Designing a minibinder against the UPF0102 protein mlr4633

This site on mlr4633, a UPF0102 protein from Mesorhizobium japonicum, poses a mixed chemical problem. Greasy helical side chains lie near exposed backbone groups and charges of both signs, so a binder must cover nonpolar surface without stranding polar atoms.

Target sequence: MAERPSASRQKAYRRGHRGEWLAAAALMLKGYRILARRHRTRFGEIDLIARRGDLVVFVEVKARRSLMEAMEAIGHESERRIEAAADIWLSRQADYGRLSMRFDMVAVLPWRWPVHVENAFYGRN

Starting binder sequence: MSDRELLRELLEEYAESPGSERVIEEFLARLPDEDARRWREAHDAGRIAAEDALAIVVHFAKRADRGDRVDVRYAVRNFRSVLRSA

Modelled complex:
């Protein structure tokens, strides 16, 4: 499969499906298993849900020009929505009592490998 | 000084002077010497931009300032992870 290198790389900056795919790949290389993508609840949408051992990570993906901009894009309202959605998802897991959770961000940046920021926003523990 | 107090001081320094170097130097001064040396070596080799390290430090400082339960171990881990990825 061939793409025009410069045009394709400029278009890879576009948000949405491609950025989330790249973020998922970055997590998988670190040993996480992707459990869900764009998981919707009545409280909001979680970009990625991933698991490594007994740790479940709820991930917000931010495609920005810099890591600083990606970190600044995390807002209070978005945090509350993802926390509420995470609680619903966790309550439905058969091994709920063994799981711990964390809230992470993956920054998708132009011409760089994604940066995974662990514990980027509030978690229950 | 507590980790929360350190992070608040870094946020105050950033607010007074948003230049990256002073905030990072203050943070590095509180790290084990080995970690500080690794950062300086990576930066001198061009493997990490000070802006990325600053983004991590400032983000966790802002969380501490707003009263979040901040785990400083993650701030240090993320800082070290950025160094490795450079």
């Amino acid at each position: 499969m061939a793409e025009r290198p410069s045009a394709s790389r400029q278009k890879a900056y576009r948000r949405g499906h491609r950025g989330e795919w790249l973020a998922a790949a970055a997590l998988m290389l670190k040993g996480y298993r992707i459990l869900a993508r764009r998981h919707r609840t009545r409280f909001g949408e979680i970009d990625l849900i991933a698991r490594r051992g007994d740790l479940v990570v709820f991930v917000e993906v931010k495609a920005r020009r810099s890591l600083m901009e990606a970190m600044e894009a995390i807002g209070h309202e978005s945090e509350r929505r993802i926390e509420a959605a995470a609680d619903i998802w966790l309550s439905r897991q058969a091994d709920y009592g063994r799981l711990s959770m964390r809230f992470d961000m993956v920054a998708v940046l132009p011409w760089r490998w994604p940066v995974h920021v662990e514990n980027a926003f509030y978690g229950r523990n | 000084m507590s980790d929360r107090e350190l992070l608040r001081e870094l946020l105050e320094e950033y607010a007074e002077s948003p230049g990256s170097e002073r905030v990072i130097e203050e943070f590095l001064a509180r790290l084990p010497d080995e970690d500080a040396r690794r950062w300086r070596e990576a930066h001198d080799a061009g493997r990490i931009a000070a802006e990325d390290a600053l983004a991590i430090v400032v983000h966790f400082a802002k969380r501490a300032d707003r009263g979040d339960r901040v785990d400083v171990r993650y701030a240090v881990r993320n800082f070290r992870s950025v160094l490795r990825s450079a």

Structures and the direction of every binding change come from computation, with no measurement to confirm them.

The 86-residue binder meets the target mainly through helices 4 and 5. Every substitution is in the binder, and each candidate is compared with the baseline, the best design so far.

Q: What does Arg66Thr, in helix 4, do?

A: Predicted affinity falls sharply. Arg66 lies against the target's His76 and forms a salt bridge with its Glu79. Threonine is short and neutral, so it probably cannot do either job, and the model finds no reliable placement for the binder.

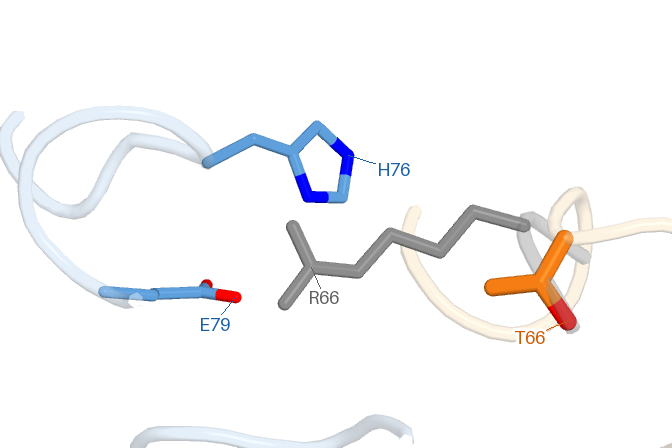
Arg66Thr near target His76 and Glu79, with the old side chain gray, the new one orange and target residues blue. Here and below, any dashes link polar atoms that lie close in one sampled model; only those that persist from model to model count as bonds in the text.

Q: How do His59Val in helix 4 and Tyr74Gln in helix 5 fare?

A: This candidate is expected to be a weaker binder. His59 touches the target's Met71 and hydrogen-bonds to its Ala120 backbone, which a valine side chain cannot do. Tyr74 covers the target's Arg102, Glu118 and Asn119. The new complex is uncertain, and either substitution could be responsible.

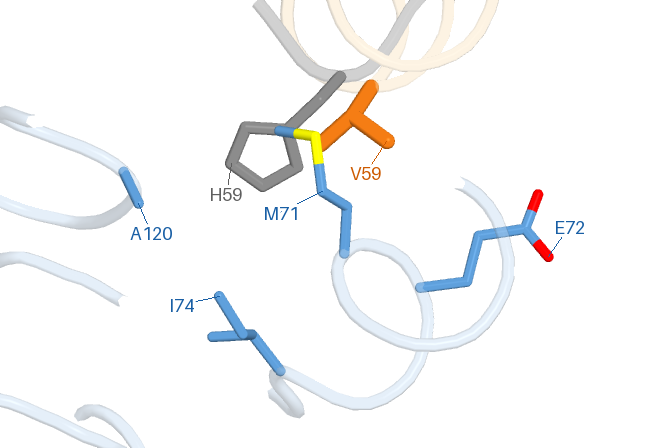
His59Val near target Met71 and Ala120.

Q: What happens when Asn78Gln lengthens a helix 5 side chain?

A: The design is less likely to bind, by the model. Contact with the target's Val117 survives, but the hydrogen bond moves from the backbone of its Glu118 to that of Asn119. The binder shifts, gaining some contacts while its Ile56 leaves target Leu67 and its Arg63 loses a hydrogen bond. The shorter amide seems to suit the spacing.

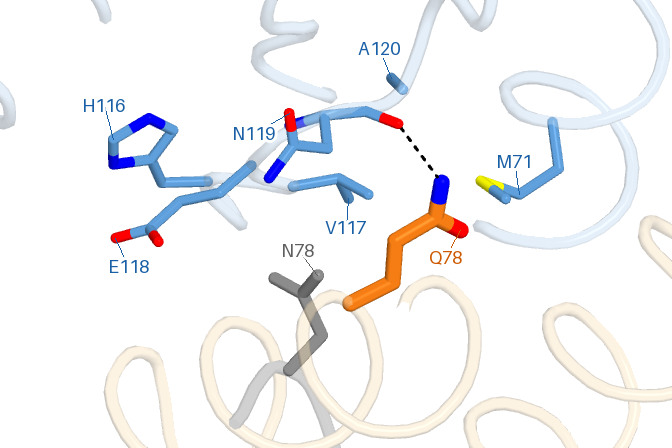
Asn78Gln near target Val117, Glu118 and Asn119.

Q: What about Arg66Gly with Asn78Asp?

A: The pair is predicted to be very harmful, and the binding arrangement becomes unclear. Glycine has nothing to offer the target's His76 or Glu79 and tends to loosen helices. Aspartate replaces a hydrogen-bond donor with a negative charge beside the target's Glu118. Both may contribute.

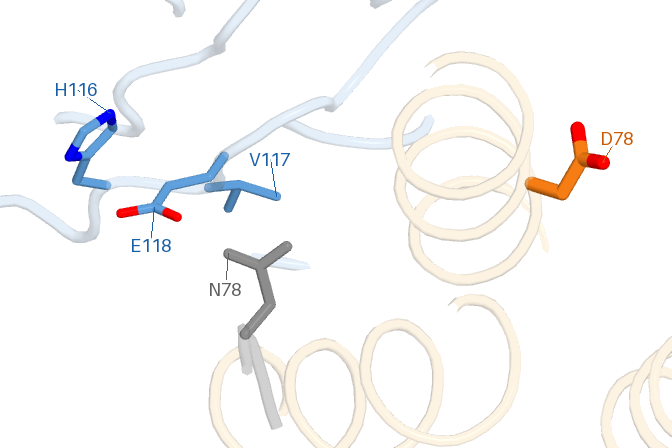
Asn78Asp overlaid on the baseline complex, near target Val117 and Glu118.

Q: How does His59Arg do alongside the loop substitution Asp71Glu?

A: Predicted affinity drops steeply, with no dependable structure. Asp71 only grazes the target's Asn119, whereas His59 sits against its Met71 and Ala120. Fitting a long, charged arginine there is the likelier difficulty, though it is not tested alone.

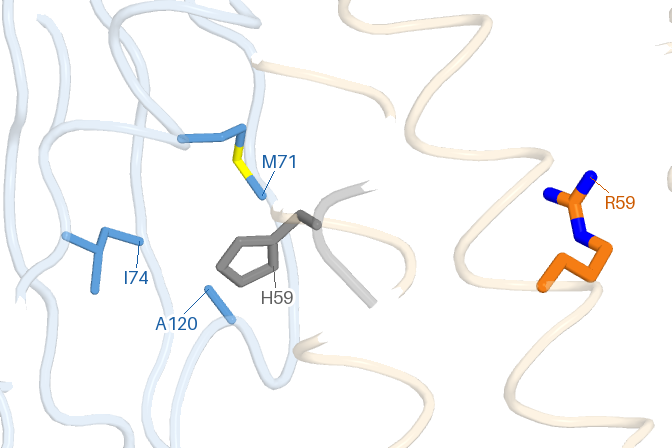
His59Arg overlaid on the baseline complex, near target Met71 and Ala120.

Q: What follows from Asp52Phe and Leu54Phe, both in helix 4?

A: A much weaker binder is expected, and its position is unresolved. Asp52 touches the target's Leu67 and pairs with its Arg112, while Leu54 just brushes target Met68. The rings remove that salt bridge and may crowd the surface.

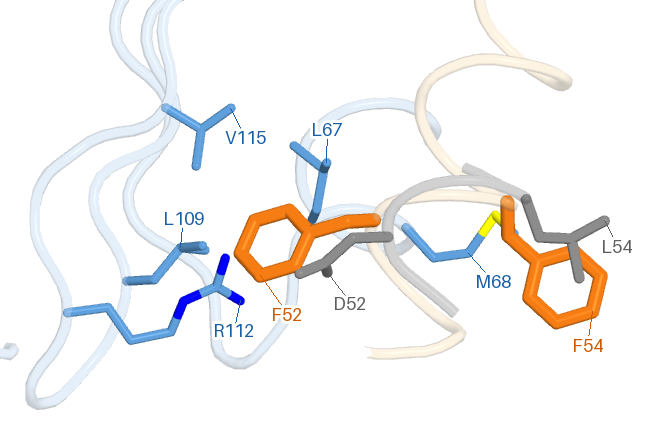
Asp52Phe and Leu54Phe overlaid on the baseline complex, near target Leu67, Met68 and Arg112.

Q: What do Tyr74Lys and Arg77Glu do to helix 5's side of the interface?

A: Predicted affinity falls. Lys74 meets the target's Tyr122 in place of the tyrosine's former partners. Glu77 sheds an unfavorable approach to target Arg102 but gives up the salt bridge to Glu118. The binder moves, and despite new contacts elsewhere, its Ile56 leaves the target's Leu67 and Val117, a plausible cost.

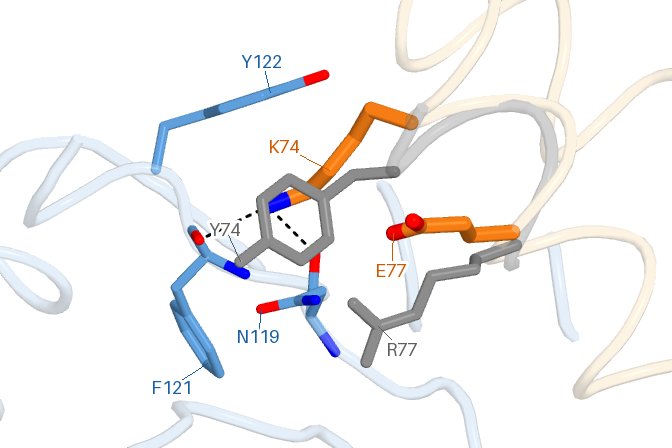
Tyr74Lys and Arg77Glu near target Asn119 and Tyr122, with the old binder overlaid on the new pose.

Q: How do Lys62Ala and Arg66Trp fare in helix 4?

A: The candidate is far less likely to bind, by the model, which cannot settle on a complex. Lys62 has no consistent partner in this baseline. Tryptophan offers bulk but no charge for the target's Glu79, so losing Arg66 is again the main suspect.

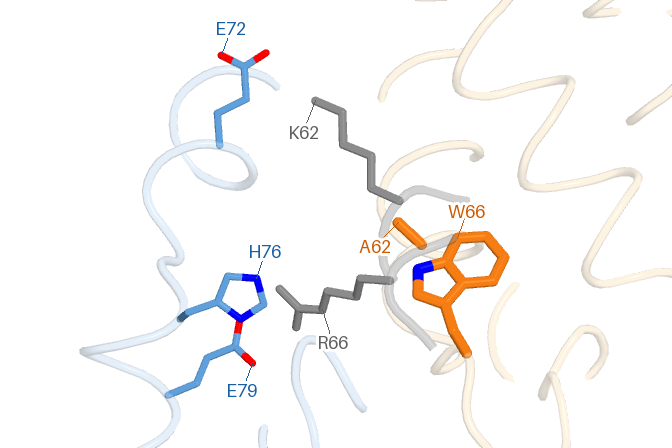
Lys62Ala and Arg66Trp overlaid on the baseline complex, near target Glu72, His76 and Glu79.

Q: What does Arg69Lys do in the loop before helix 5?

A: It is predicted to be harmless, with no clear gain, so the baseline stays. Arginine skims the target's Tyr122, and lysine skims that residue, Gly123 and Asn125. Such glancing contacts apparently accept either positive side chain.

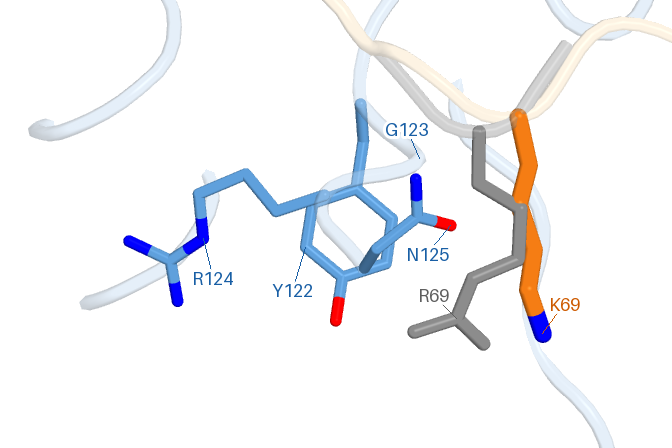
Arg69Lys near target Tyr122, Gly123 and Asn125.

Q: What about Asp52Glu with Arg63Ser in helix 4?

A: Predicted affinity falls a long way, and no trustworthy complex emerges. Glutamate keeps the charge facing the target's Arg112 but changes its reach. Serine is probably too small to replace Arg63, which hydrogen-bonds to the target's Asn119 backbone and covers its Ala120 and Phe121. The effects cannot be separated.

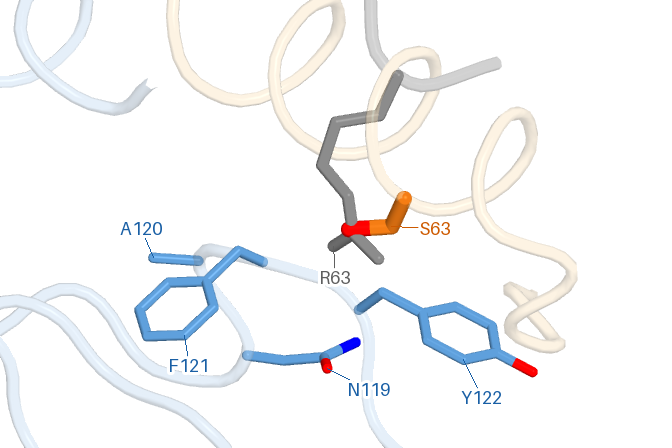
Arg63Ser overlaid on the baseline complex, near target Asn119, Ala120 and Phe121.

Q: How does helix 4's Ala55Asn combine with Tyr74Phe?

A: The combination is predicted to be strongly harmful, leaving the placement in doubt. Ala55 nestles against the target's Leu67 and Met68, where a larger, polar asparagine probably fits poorly. Phenylalanine removes only the hydroxyl of Tyr74, though that may matter too.

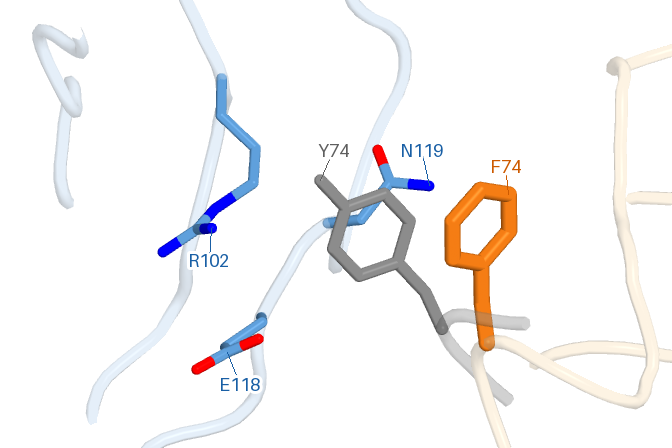
Tyr74Phe overlaid on the baseline complex, near target Arg102, Glu118 and Asn119.

Q: What does Arg63Ile do alone?

A: It is expected to give a far weaker binder, with no well-defined complex. The hydrogen bond to the target's Asn119 backbone is no longer possible. Isoleucine also branches close to its own backbone, which may be an awkward shape here.

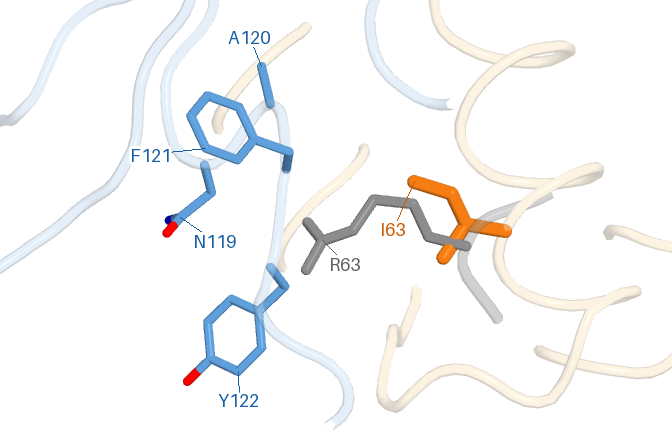
Arg63Ile near target Asn119, Ala120 and Phe121.

Q: What happens with Ile48Asp in helix 4 and Tyr74Asp?

A: Predicted affinity rises, and this becomes the baseline. Ile48 has no regular partner, but Asp48 forms a salt bridge with the target's Arg112. Asp74 trades the ring's broad contact for a hydrogen bond to target Asn119. Elsewhere, the binder's Val58 reaches target Met68, its Lys62 pairs with target Glu72, and its Arg77 no longer sits close to target Arg102. Neither substitution can claim the credit alone.

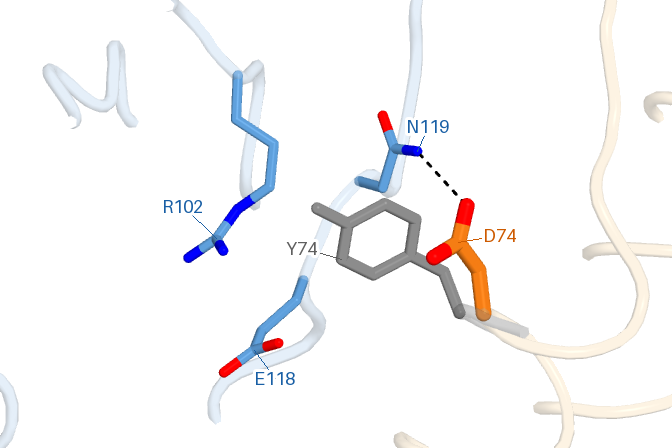
Tyr74Asp near target Arg102, Glu118 and Asn119.

Q: What does Gly19Ala do in helix 2?

A: It is predicted to be helpful and is carried forward. Neither residue makes lasting contact with the target, so the effect is probably indirect, perhaps through a steadier helix. The binder's Tyr14 now touches target Met68, while its Arg63 leaves target Ala120.

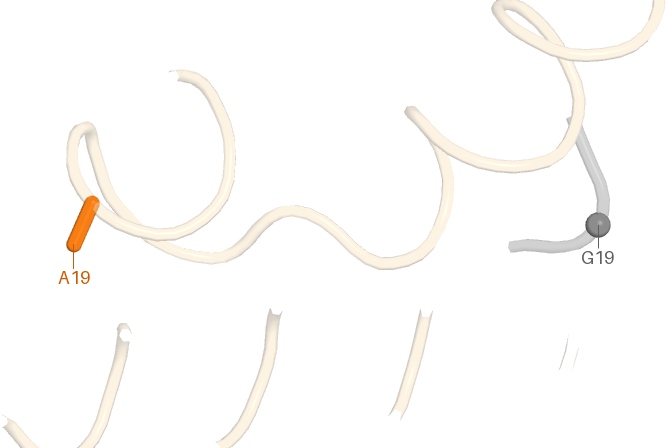
Gly19Ala, with the old binder overlaid on the new pose and no target residue close enough to draw.

Q: How does Asp74Ile fare?

A: Predicted affinity is essentially unchanged, and Asp74 stays. Isoleucine still touches the target's Asn119 but cannot hydrogen-bond to it, and the binder's Asn78 loses side contact with target Glu118. The aspartate's hydrogen bond therefore looks dispensable in this baseline.

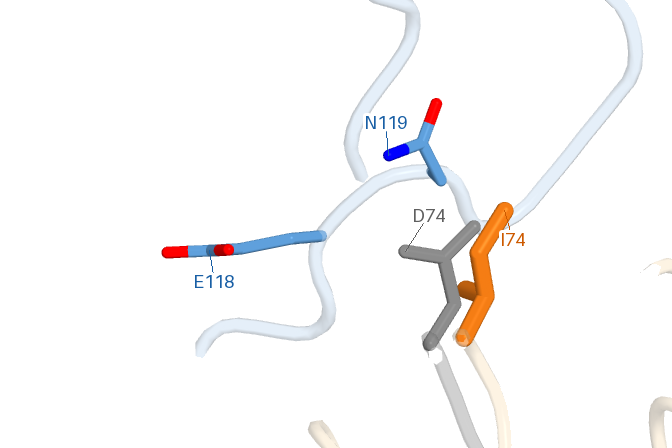
Asp74Ile near target Glu118 and Asn119.

Q: What about Glu12Leu in helix 1 with Arg63Leu?

A: This candidate is expected to be a stronger binder and becomes the baseline. Position 12 has no steady target contact either way. Leu63 gives up the arginine's contacts with target Asn119 and Phe121 and rests against Tyr122, as the binder's Phe60 now does too. Position 63 evidently need not hydrogen-bond. The contrast with isoleucine could reflect shape, the accompanying Leu12 or the changed baseline.

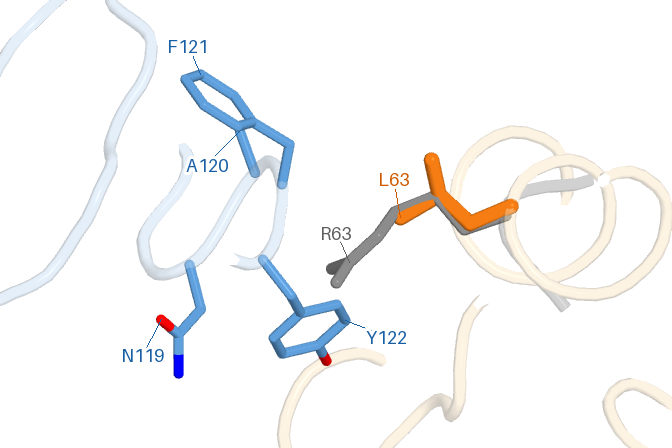
Arg63Leu near target Asn119, Phe121 and Tyr122.

Q: What do Asp52Gln and Asp74Thr do together?

A: They make the design much less likely to bind, by the model. Gln52 still touches the target's Leu67 but loses the salt bridge to its Arg112. Thr74 keeps contact with target Asn119 but loses the hydrogen bonds that Asp74 now makes to it and to Tyr122. The binder's Phe60 also leaves Tyr122. Since isoleucine is tolerated at 74 in an earlier baseline, the lost charge at 52 is the stronger suspect.

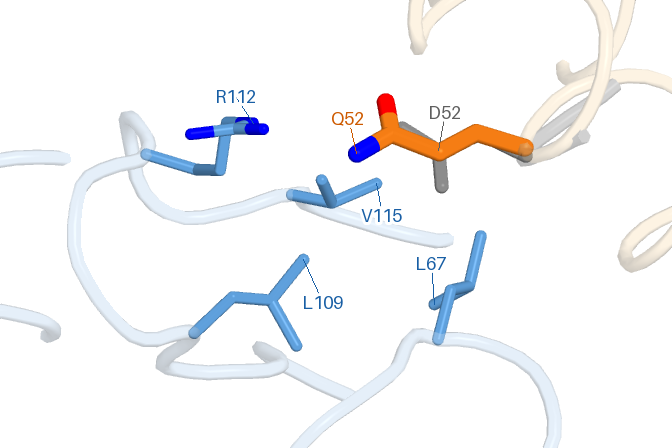
Asp52Gln near target Leu67 and Arg112.

Q: What does Asp71Val do in the loop?

A: It is predicted to be neutral and is not kept. The hydrogen bond to the target's Tyr122 uses the binder's backbone, so it survives. Valine adds contact with that tyrosine without evident benefit.

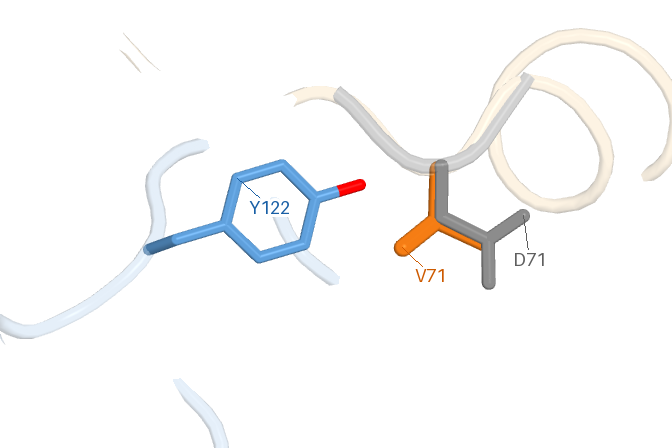
Asp71Val near target Tyr122.

The best design carries Glu12Leu, Gly19Ala, Ile48Asp, Arg63Leu and Tyr74Asp. It is expected to be a much stronger binder than the starting design, and its interface is modelled with confidence.

Final binder sequence: MSDRELLRELLLEYAESPASERVIEEFLARLPDEDARRWREAHDAGRDAAEDALAIVVHFAKLADRGDRVDVRDAVRNFRSVLRSA

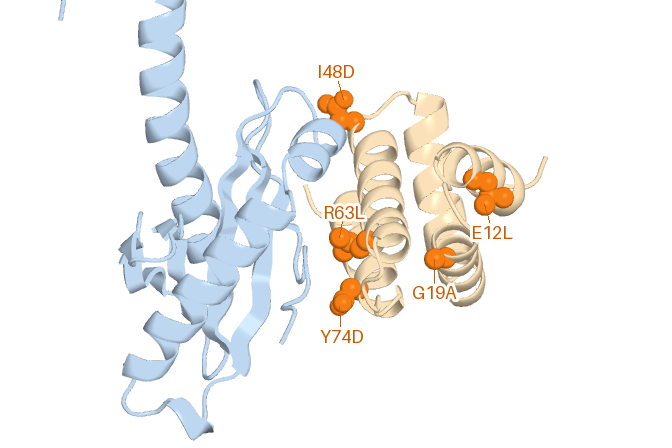
The final complex, with the target pale blue, the binder pale orange and side chains that differ from the start as orange spheres.

The predictions favor a nonpolar center flanked by matched charges. The binder's Tyr14, Ala55, Ile56 and Val58 cover the target's Leu67 and Met68, while its Phe60 and Leu63 meet target Tyr122. Aspartates at binder positions 48 and 52 face target Arg112, and the binder's Lys62 and Arg66 pair with target Glu72 and Glu79. Compact polar side chains, His59 and Asn78, reach the target's backbone at Ala120 and Glu118. Binder positions 69, 71 and 74 allow some variation.

The predictions argue most directly against threonine at 66, glutamine at 78 and isoleucine at 63. With less certainty, because the evidence comes from paired substitutions, they also discourage other replacements of Arg66, changing Asp52 or His59, and putting a larger, polar side chain at 55.